# Editing a minibinder against an Alcanivorax CheX-like protein

The target was a chemotaxis phosphatase CheX-like domain-containing protein from Alcanivorax, possibly a single domain of it. The site was a mostly helical surface, with hydrophobic side chains beside several acidic ones and loops at its edges.

Target sequence: MDPQAAQLSMKIARIGSTVMNDFLKIPVQSEQAPATTLPRGAAITISGGWKGSITISSSDELSRRIAAAMFRKDDTSVDPQDIADALTELTNIIAGNIKAILPGPSQLSLPVSLETVPEATQGSLQVQLSDGKTGHLLICLQPGLH

Starting 70-residue binder: VDKAEKEKALLMLEALYDFLMKQLGADEDDEEDRRRVLQEVYDSEKQIIESKGFDYESFVKDFLEFRRSQ

The two are predicted to dock like this:
């Protein structure tokens, strides 16, 4: 792995775990895992001095925990719209922190909810976080056209 | 926009406020720090906040009332 890509991966992992822990009170740690596709997600684009996109995807159980924490609901009261809203907000917050460590100046789009998470293409940087059980969060940084 | 949608937004915004207070090393007892963090919340979530019918001043008023009621 390229040393600069490894350093960026470590920074993204730290951003993701800090946001999950401090914003949502859901402790997660980075894990070495094969690239995987998770069922739910959201995406945001970056334009300007750096171009590309960030996709956040999450396993079903963790998606409910995220929505429950964000909206102070019991897990059983979380509905699909809550999950979509929560994943778009999490993506906005994580992307804002990632934007701050990328070349700038740049702008974020509004986040969009994804019913189908697209497969990452060449040149993407993928960071997976785990709650130590069945919960997984994947952060994918996809550079734009080149 | 109904009360349930406003409350859902305020819950998320309060969690974000608490997160940003920590991230920026702000002091909850310092009025200038509270204003700085509220401005950051508004700037980062402007479209959601405005879609619920708030401007900056009404957001600050309702947010602080919501936080006090919690």
């Amino acid at each position: 792995m390229d040393p600069q890509a490894a350093q960026l991966s470590m920074k993204i992992a730290r951003i993701g775990s800090t946001v999950m822990n401090d914003f949502l009170k859901i402790p997660v740690q980075s894990e070495q895992a094969p690239a995987t596709t998770l069922p739910r997600g959201a995406a945001i684009t970056i334009s300007g001095g750096w171009k590309g996109s960030i996709t956040i995807s999450s396993s079903d159980e963790l998606s409910r925990r995220i929505a429950a924490a964000m909206f102070r609901k019991d897990d059983t009261s979380v509905d699909p719209q809550d999950i979509a809203d929560a994943l778009t907000e999490l993506t906005n917050i994580i992307a804002g922190n990632i934007k701050a460590i990328l070349p700038g100046p740049s702008q974020l789009s509004l986040p969009v909810s994804l019913e189908t998470v697209p497969e990452a293409t060449q040149g993407s940087l993928q960071v997976q976080l785990s709650d130590g059980k069945t919960g997984h969060l994947l952060i994918c940084l996809q550079p734009g056209l080149h | 926009v109904d009360k349930a949608e406003k409350e859902k937004a305020l819950l998320m915004l309060e969690a974000l406020y608490d997160f940003l207070m920590k991230q920026l090393g702000a002091d909850e007892d310092d009025e200038e720090d509270r204003r700085r963090v509220l401005q950051e919340v508004y700037d980062s979530e402007k479209q959601i906040i405005e879609s619920k019918g708030f401007d900056y001043e009404s957001f600050v008023k309702d947010f602080l009332e919501f936080r006090r009621s919690q």

All structures and binding outcomes here came from a prediction model, not from measurement. Each step was applied to the best binder so far, the working design, and compared with it. Edited residues always belong to the binder, and the residues they contact belong to the target.

## Step 1: p.Glu45His

Glu45, on helix 2, hydrogen-bonded to target Asn92 and sat near the like-charged Glu89. Histidine here was predicted to be very harmful. It kept the Asn92 bond and both packed against and hydrogen-bonded to Glu89, so the contacts did not explain the loss.

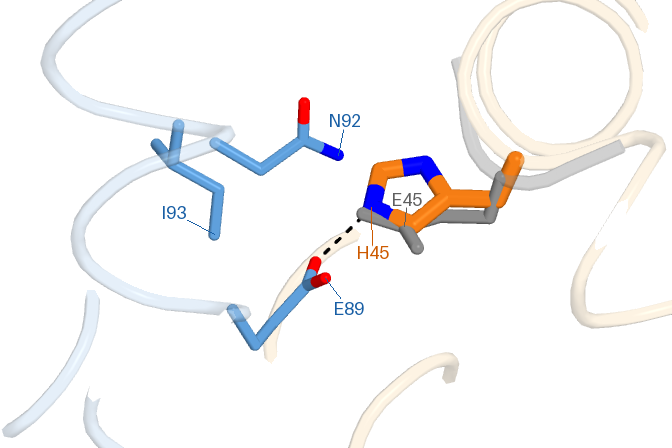
The p.Glu45His edit near Glu89, Asn92 and Ile93, with the old side chain gray, the new one orange and target residues blue. Each close-up shows one of several predicted models, with close polar atoms joined by dashes; a bond that most other predictions lack is treated as absent in the text.

## Step 2: p.Leu11Phe + p.Met12Pro + p.Glu14Asp + p.Glu45Ile

On helix 1, Leu11 lay against target Phe71 and Arg72, Met12 touched Met70, Phe71 and Glu89, and Glu14 formed a salt bridge with Arg72. Glu45 bonded to Asn92. Predicted binding was sharply reduced, and no reliable complex emerged. Proline lacks the backbone NH a helix needs, making it one suspect among four.

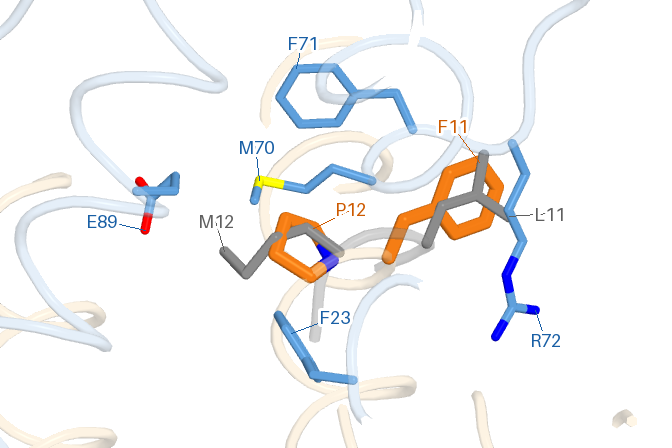
The p.Met12Pro and p.Leu11Phe edits with target Phe23, Met70, Phe71, Arg72 and Glu89.

## Step 3: p.Leu11Phe + p.Glu14Phe + p.Ala15Val + p.Leu16Phe

Leu11 and Glu14 shared target Arg72, while Ala15 rested on Phe23 and Leu16 on Ile93. The set was predicted to diminish binding greatly, and the binder's placement became uncertain. Enlarging four side chains may have crowded the interface, and phenylalanine could not replace the salt bridge.

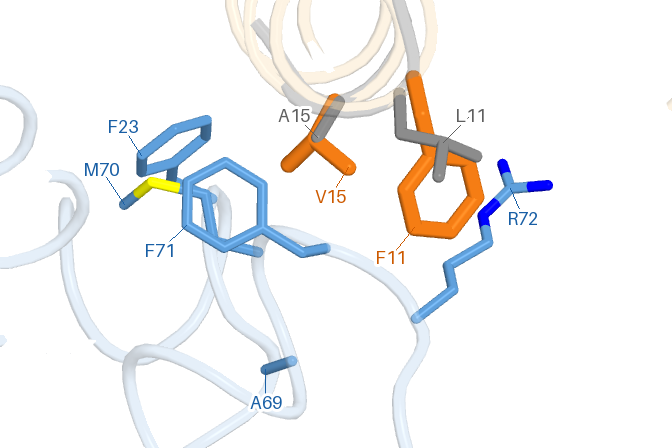
The p.Leu11Phe and p.Ala15Val edits, laid onto the earlier design's pose, near target Phe23, Met70, Phe71 and Arg72.

## Step 4: p.Gln47Leu

Gln47, on helix 2, leaned on Leu110 in a target loop. Predicted binding was reduced with leucine. The same contact remained, leaving no clear reason why a seemingly sensible hydrophobic pairing fared worse.

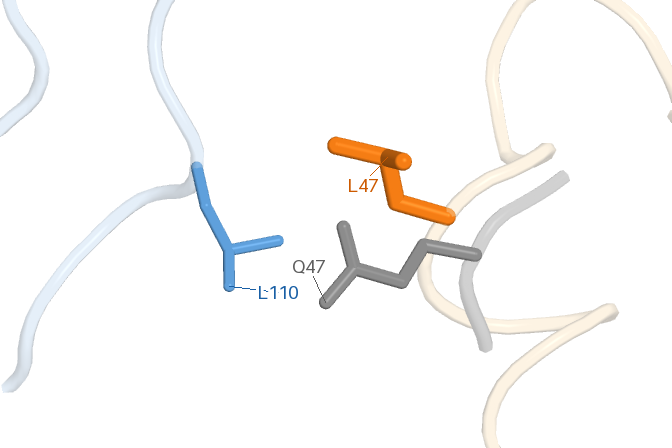
The p.Gln47Leu edit beside target Leu110.

## Step 5: p.Glu14Gly + p.Leu16Phe + p.Phe19Pro + p.Glu45Asp

Phe19 spanned target Val19, Asp22 and Phe23. Glu14 paired with Arg72, Leu16 touched Ile93, and Glu45 bonded to Asn92. Together the edits were predicted to be highly harmful.

Phe16 reached target Phe23, Leu24, Met70, Glu89 and Ile93, and Asp45 kept the Asn92 bond. However, Gly14 lost the salt bridge, Pro19 touched only Phe23, and neighboring contacts shifted. Glycine and proline both tend to destabilize helices, which may have outweighed the added packing.

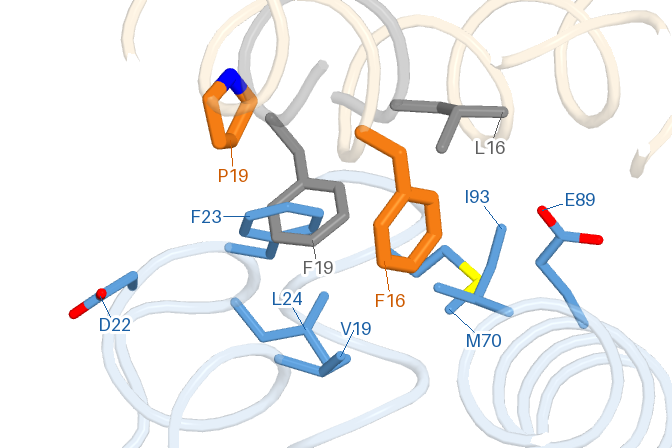
The p.Leu16Phe and p.Phe19Pro edits among target Val19, Asp22, Phe23, Leu24, Met70, Glu89 and Ile93.

## Step 6: p.Gln70Arg

The binder's last residue, Gln70, hydrogen-bonded to target Arg72. Predicted binding fell steeply. Arginine replaced that bond with a positive charge next to another, so repulsion was the likely cause.

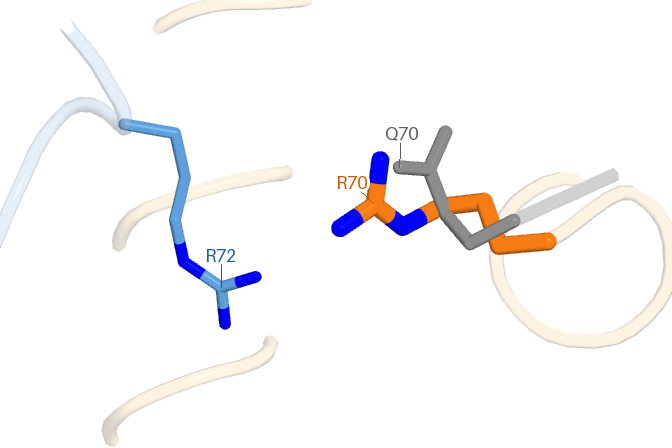
The p.Gln70Arg edit beside target Arg72.

## Step 7: p.Gln47Trp

Gln47 again started against target Leu110. Tryptophan was predicted to be harmless, with binding about the same. Its ring covered both Leu110 and Pro111, suggesting room for bulk but little reward for it. The starting binder remained the working design.

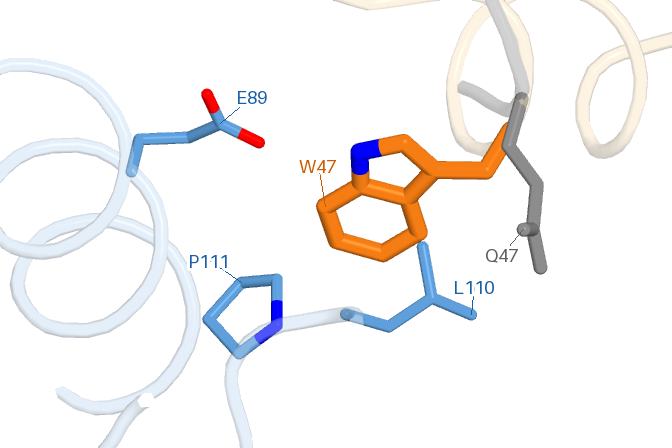
The p.Gln47Trp edit with target Glu89, Leu110 and Pro111.

## Step 8: p.Ala15Ser + p.Leu16Phe + p.Ser44Lys + p.Glu45Ile

Ala15 and Leu16 touched target Phe23 and Ile93, respectively, while the Ser44 backbone and Glu45 both bonded to Asn92. Predicted binding was greatly reduced, with no dependable docking. Disturbing the hydrophobic patch and the Asn92 contacts together may have been too much.

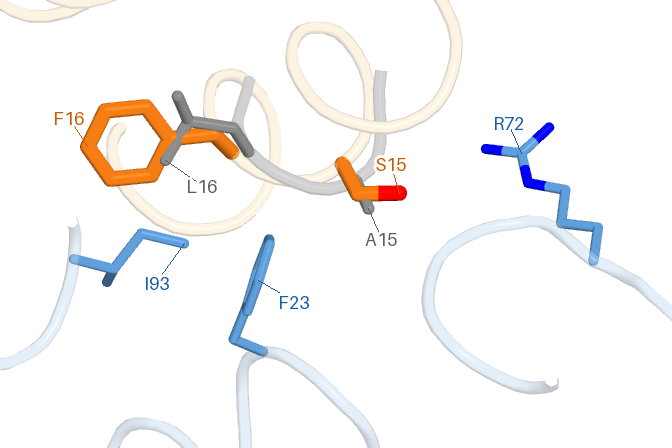
The p.Leu16Phe and p.Ala15Ser edits near target Phe23, Arg72 and Ile93.

## Step 9: p.Leu16Phe + p.Phe19Tyr + p.Lys22Ile + p.Glu45Trp

Leu16 met target Ile93, Phe19 covered Val19, Asp22 and Phe23, Lys22 formed a salt bridge with Asp22, and Glu45 bonded to Asn92. This combination was predicted to diminish binding severely. The model could not place the binder with confidence, perhaps because of the added bulk and the removed charge pair.

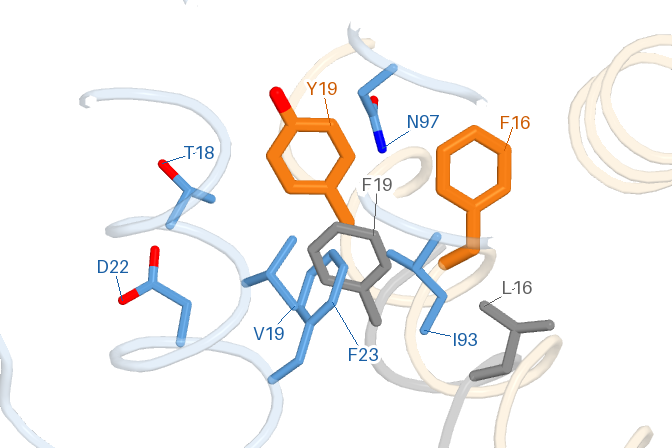
The p.Phe19Tyr and p.Leu16Phe edits near target Val19, Asp22, Phe23, Ile93 and Asn97.

## Step 10: p.Glu45Val

Here Glu45, the partner of target Asn92, was changed alone. Valine was predicted to be very harmful and gave no trustworthy complex. Since histidine had also fared badly while keeping the hydrogen bond, the position seemed to need something more specific to glutamate.

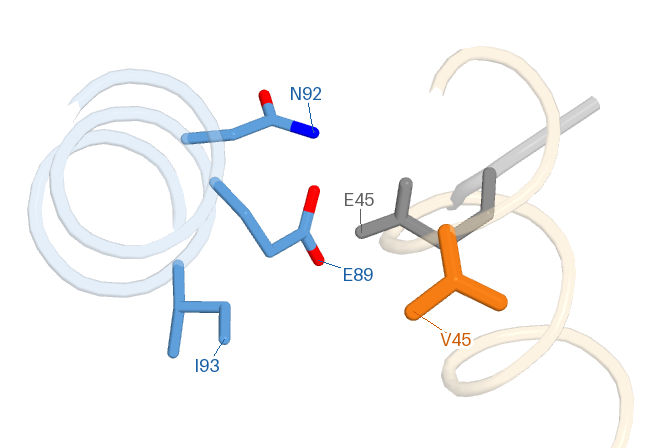
The p.Glu45Val edit near target Glu89, Asn92 and Ile93.

## Step 11: p.Lys8Phe + p.Met12Lys + p.Lys22Tyr + p.Gln47Tyr

Lys8 formed salt bridges with target Asp82 and Asp85, as Lys22 did with Asp22. Met12 lay on Met70, Phe71 and Glu89, and Gln47 on Leu110. Predicted binding dropped heavily, and no convincing arrangement was found. Removing both lysines and putting a charge against hydrophobic residues could each have contributed.

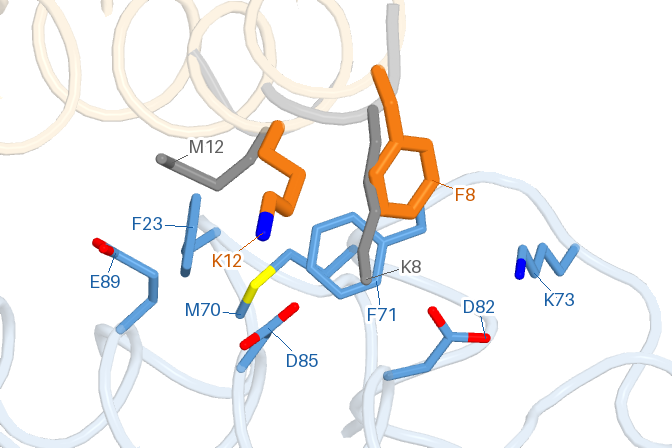
The p.Lys8Phe and p.Met12Lys edits, laid onto the earlier design's pose, near target Met70, Phe71, Asp82, Asp85 and Glu89.

## Step 12: p.Leu11Tyr

Leu11 sat against target Phe71 and Arg72. Predicted binding was improved, and this became the working design. Tyr11 kept both partners, and binder Met12 gained a backbone-to-backbone hydrogen bond with target Met70. A flat ring with a polar tip plausibly suited this aromatic and charged pair. Phenylalanine had appeared here only alongside other edits, so the hydroxyl's role remained unknown.

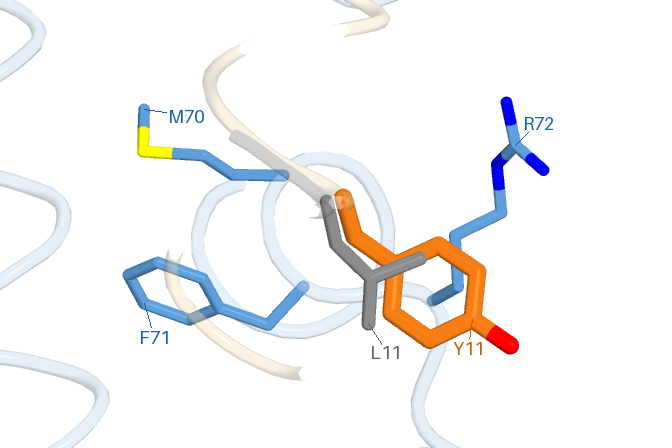
The p.Leu11Tyr edit with target Met70, Phe71 and Arg72.

## Step 13: p.Glu45His

With Tyr11 in place, Glu45 sat near target Glu89 without a steady bond to Asn92. Histidine was again predicted to be strongly harmful. It hydrogen-bonded to Glu89, and binder Gln70 regained its bond to Arg72, so once more the contacts offered no explanation.

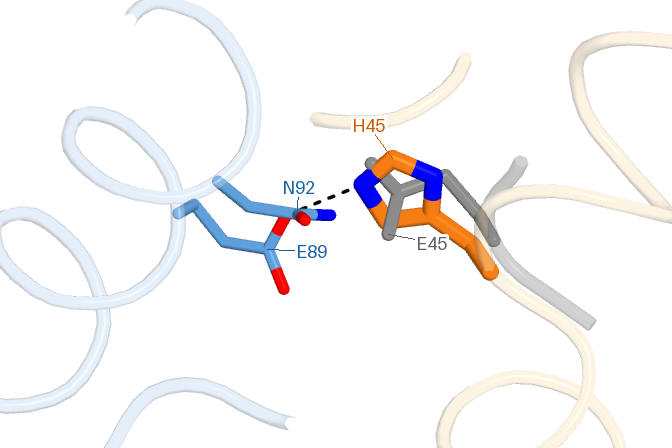
The p.Glu45His edit near target Glu89 and Asn92.

## Step 14: p.Phe66Trp

Phe66, on helix 3, had no lasting contact with the target. Predicted binding was essentially unchanged. Tryptophan made none either, which probably explained the indifference, and the edit was not kept.

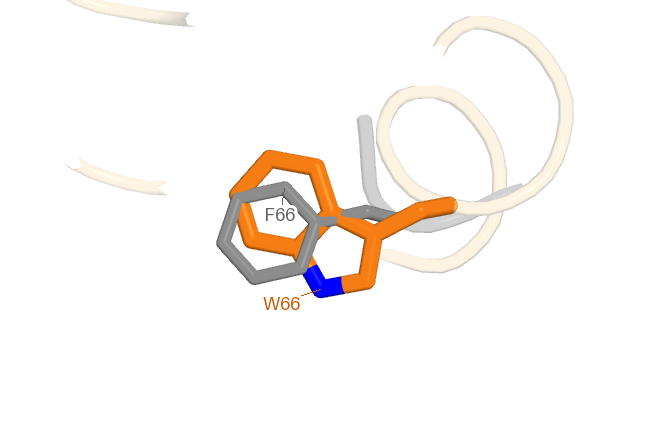
The p.Phe66Trp edit, with no target residue close enough to be drawn.

## Step 15: p.Leu16Ala + p.Asp18Asn + p.Leu20Tyr + p.Glu40Tyr

Of these residues, only Leu16 steadily touched the target, at Ile93. The set was predicted to boost binding, and all four edits entered the working design.

Ala16 only grazed target Phe23, Glu89 and Ile93, while Tyr20 and the existing Phe19 now packed against Ile93. Asn18 and Tyr40 made no steady contact. The Ser44 backbone bonded to Asn92 again, although Met12 lost its Phe71 contact and its backbone bond to Met70, and binder Glu5 came near the like-charged Asp85. Shrinking position 16 may have let the rings close in, but no edit was tested alone.

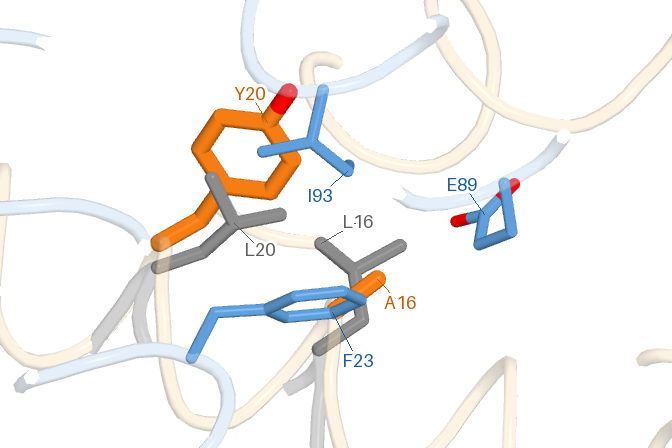
The p.Leu16Ala and p.Leu20Tyr edits with target Phe23, Glu89 and Ile93.

## Step 16: p.Tyr20Trp + p.Ile48Phe + p.Ser51Glu + p.Lys52Leu

Tyr20 rested on target Ile93, Ile48 on Asn92 and Pro111, and Ser51 on Leu110, while Lys52 brushed Asp85. These edits were predicted to be very harmful, leaving the binding mode unresolved. Larger rings may not have fitted, and a carboxylate would be a poor partner for Leu110.

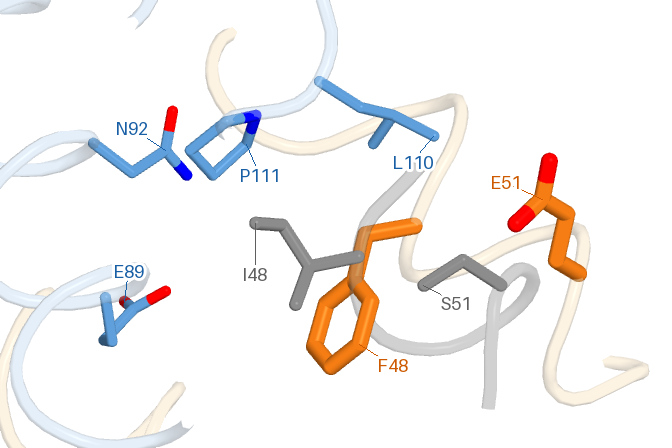
The p.Ile48Phe and p.Ser51Glu edits near target Glu89, Asn92, Leu110 and Pro111.

## Step 17: p.Ala15Pro

Ala15 sat within helix 1, against target Phe23. Proline was predicted to diminish binding drastically, and no credible complex resulted. It probably distorted the helix that supplied most of the interface.

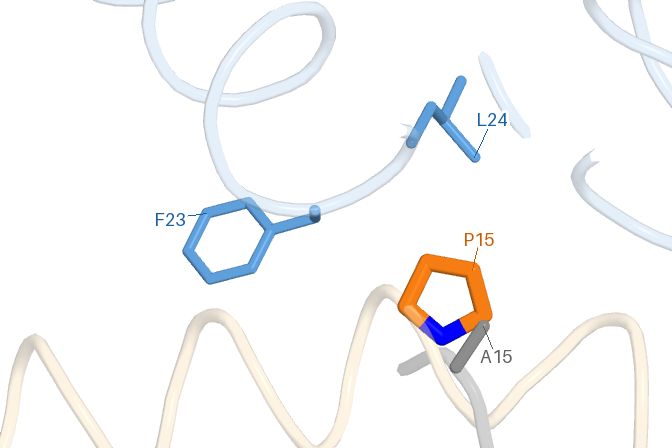
The p.Ala15Pro edit near target Phe23 and Leu24.

## What this target wants from a binder

The best design came from step 15 and carried p.Leu11Tyr + p.Leu16Ala + p.Asp18Asn + p.Leu20Tyr + p.Glu40Tyr. Its predicted binding was improved over the start, and its interface was modelled with confidence.

Final sequence: VDKAEKEKALYMLEAAYNFYMKQLGADEDDEEDRRRVLQYVYDSEKQIIESKGFDYESFVKDFLEFRRSQ

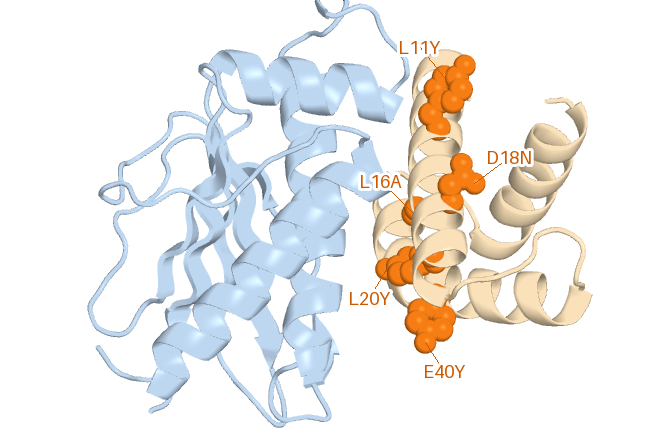
The final complex, with the target pale blue, the binder pale orange and side chains that differ from the start as orange spheres.

The predictions favored a helix 1 with hydrophobic and aromatic side chains facing the target: Tyr11 on Phe71 and Arg72, Met12 on Met70, a small Ala15 on Phe23, and Phe19 and Tyr20 over Ile93, with alanine at 16. Only Tyr11 was shown to help on its own. Around this patch, binder Lys8 paired with target Asp82 and Asp85, Glu14 with Arg72, and Lys22 with Asp22, while Gln23 bonded to Asn97. Those charged positions were edited only in groups, so their individual worth remained uncertain.

On helix 2, the predictions favored keeping Glu45, despite its like-charged neighbor, target Glu89. Binder Ser44 bonded to Asn92, Ile48 packed against Asn92 and Pro111, and Gln47 and Ser51 met Leu110. Position 47 tolerated tryptophan but did worse with leucine.

The predictions disfavored proline in helix 1, arginine at binder position 70 near target Arg72, and every replacement tried for Glu45. Every set containing Phe16 also fared badly, although that edit was never isolated.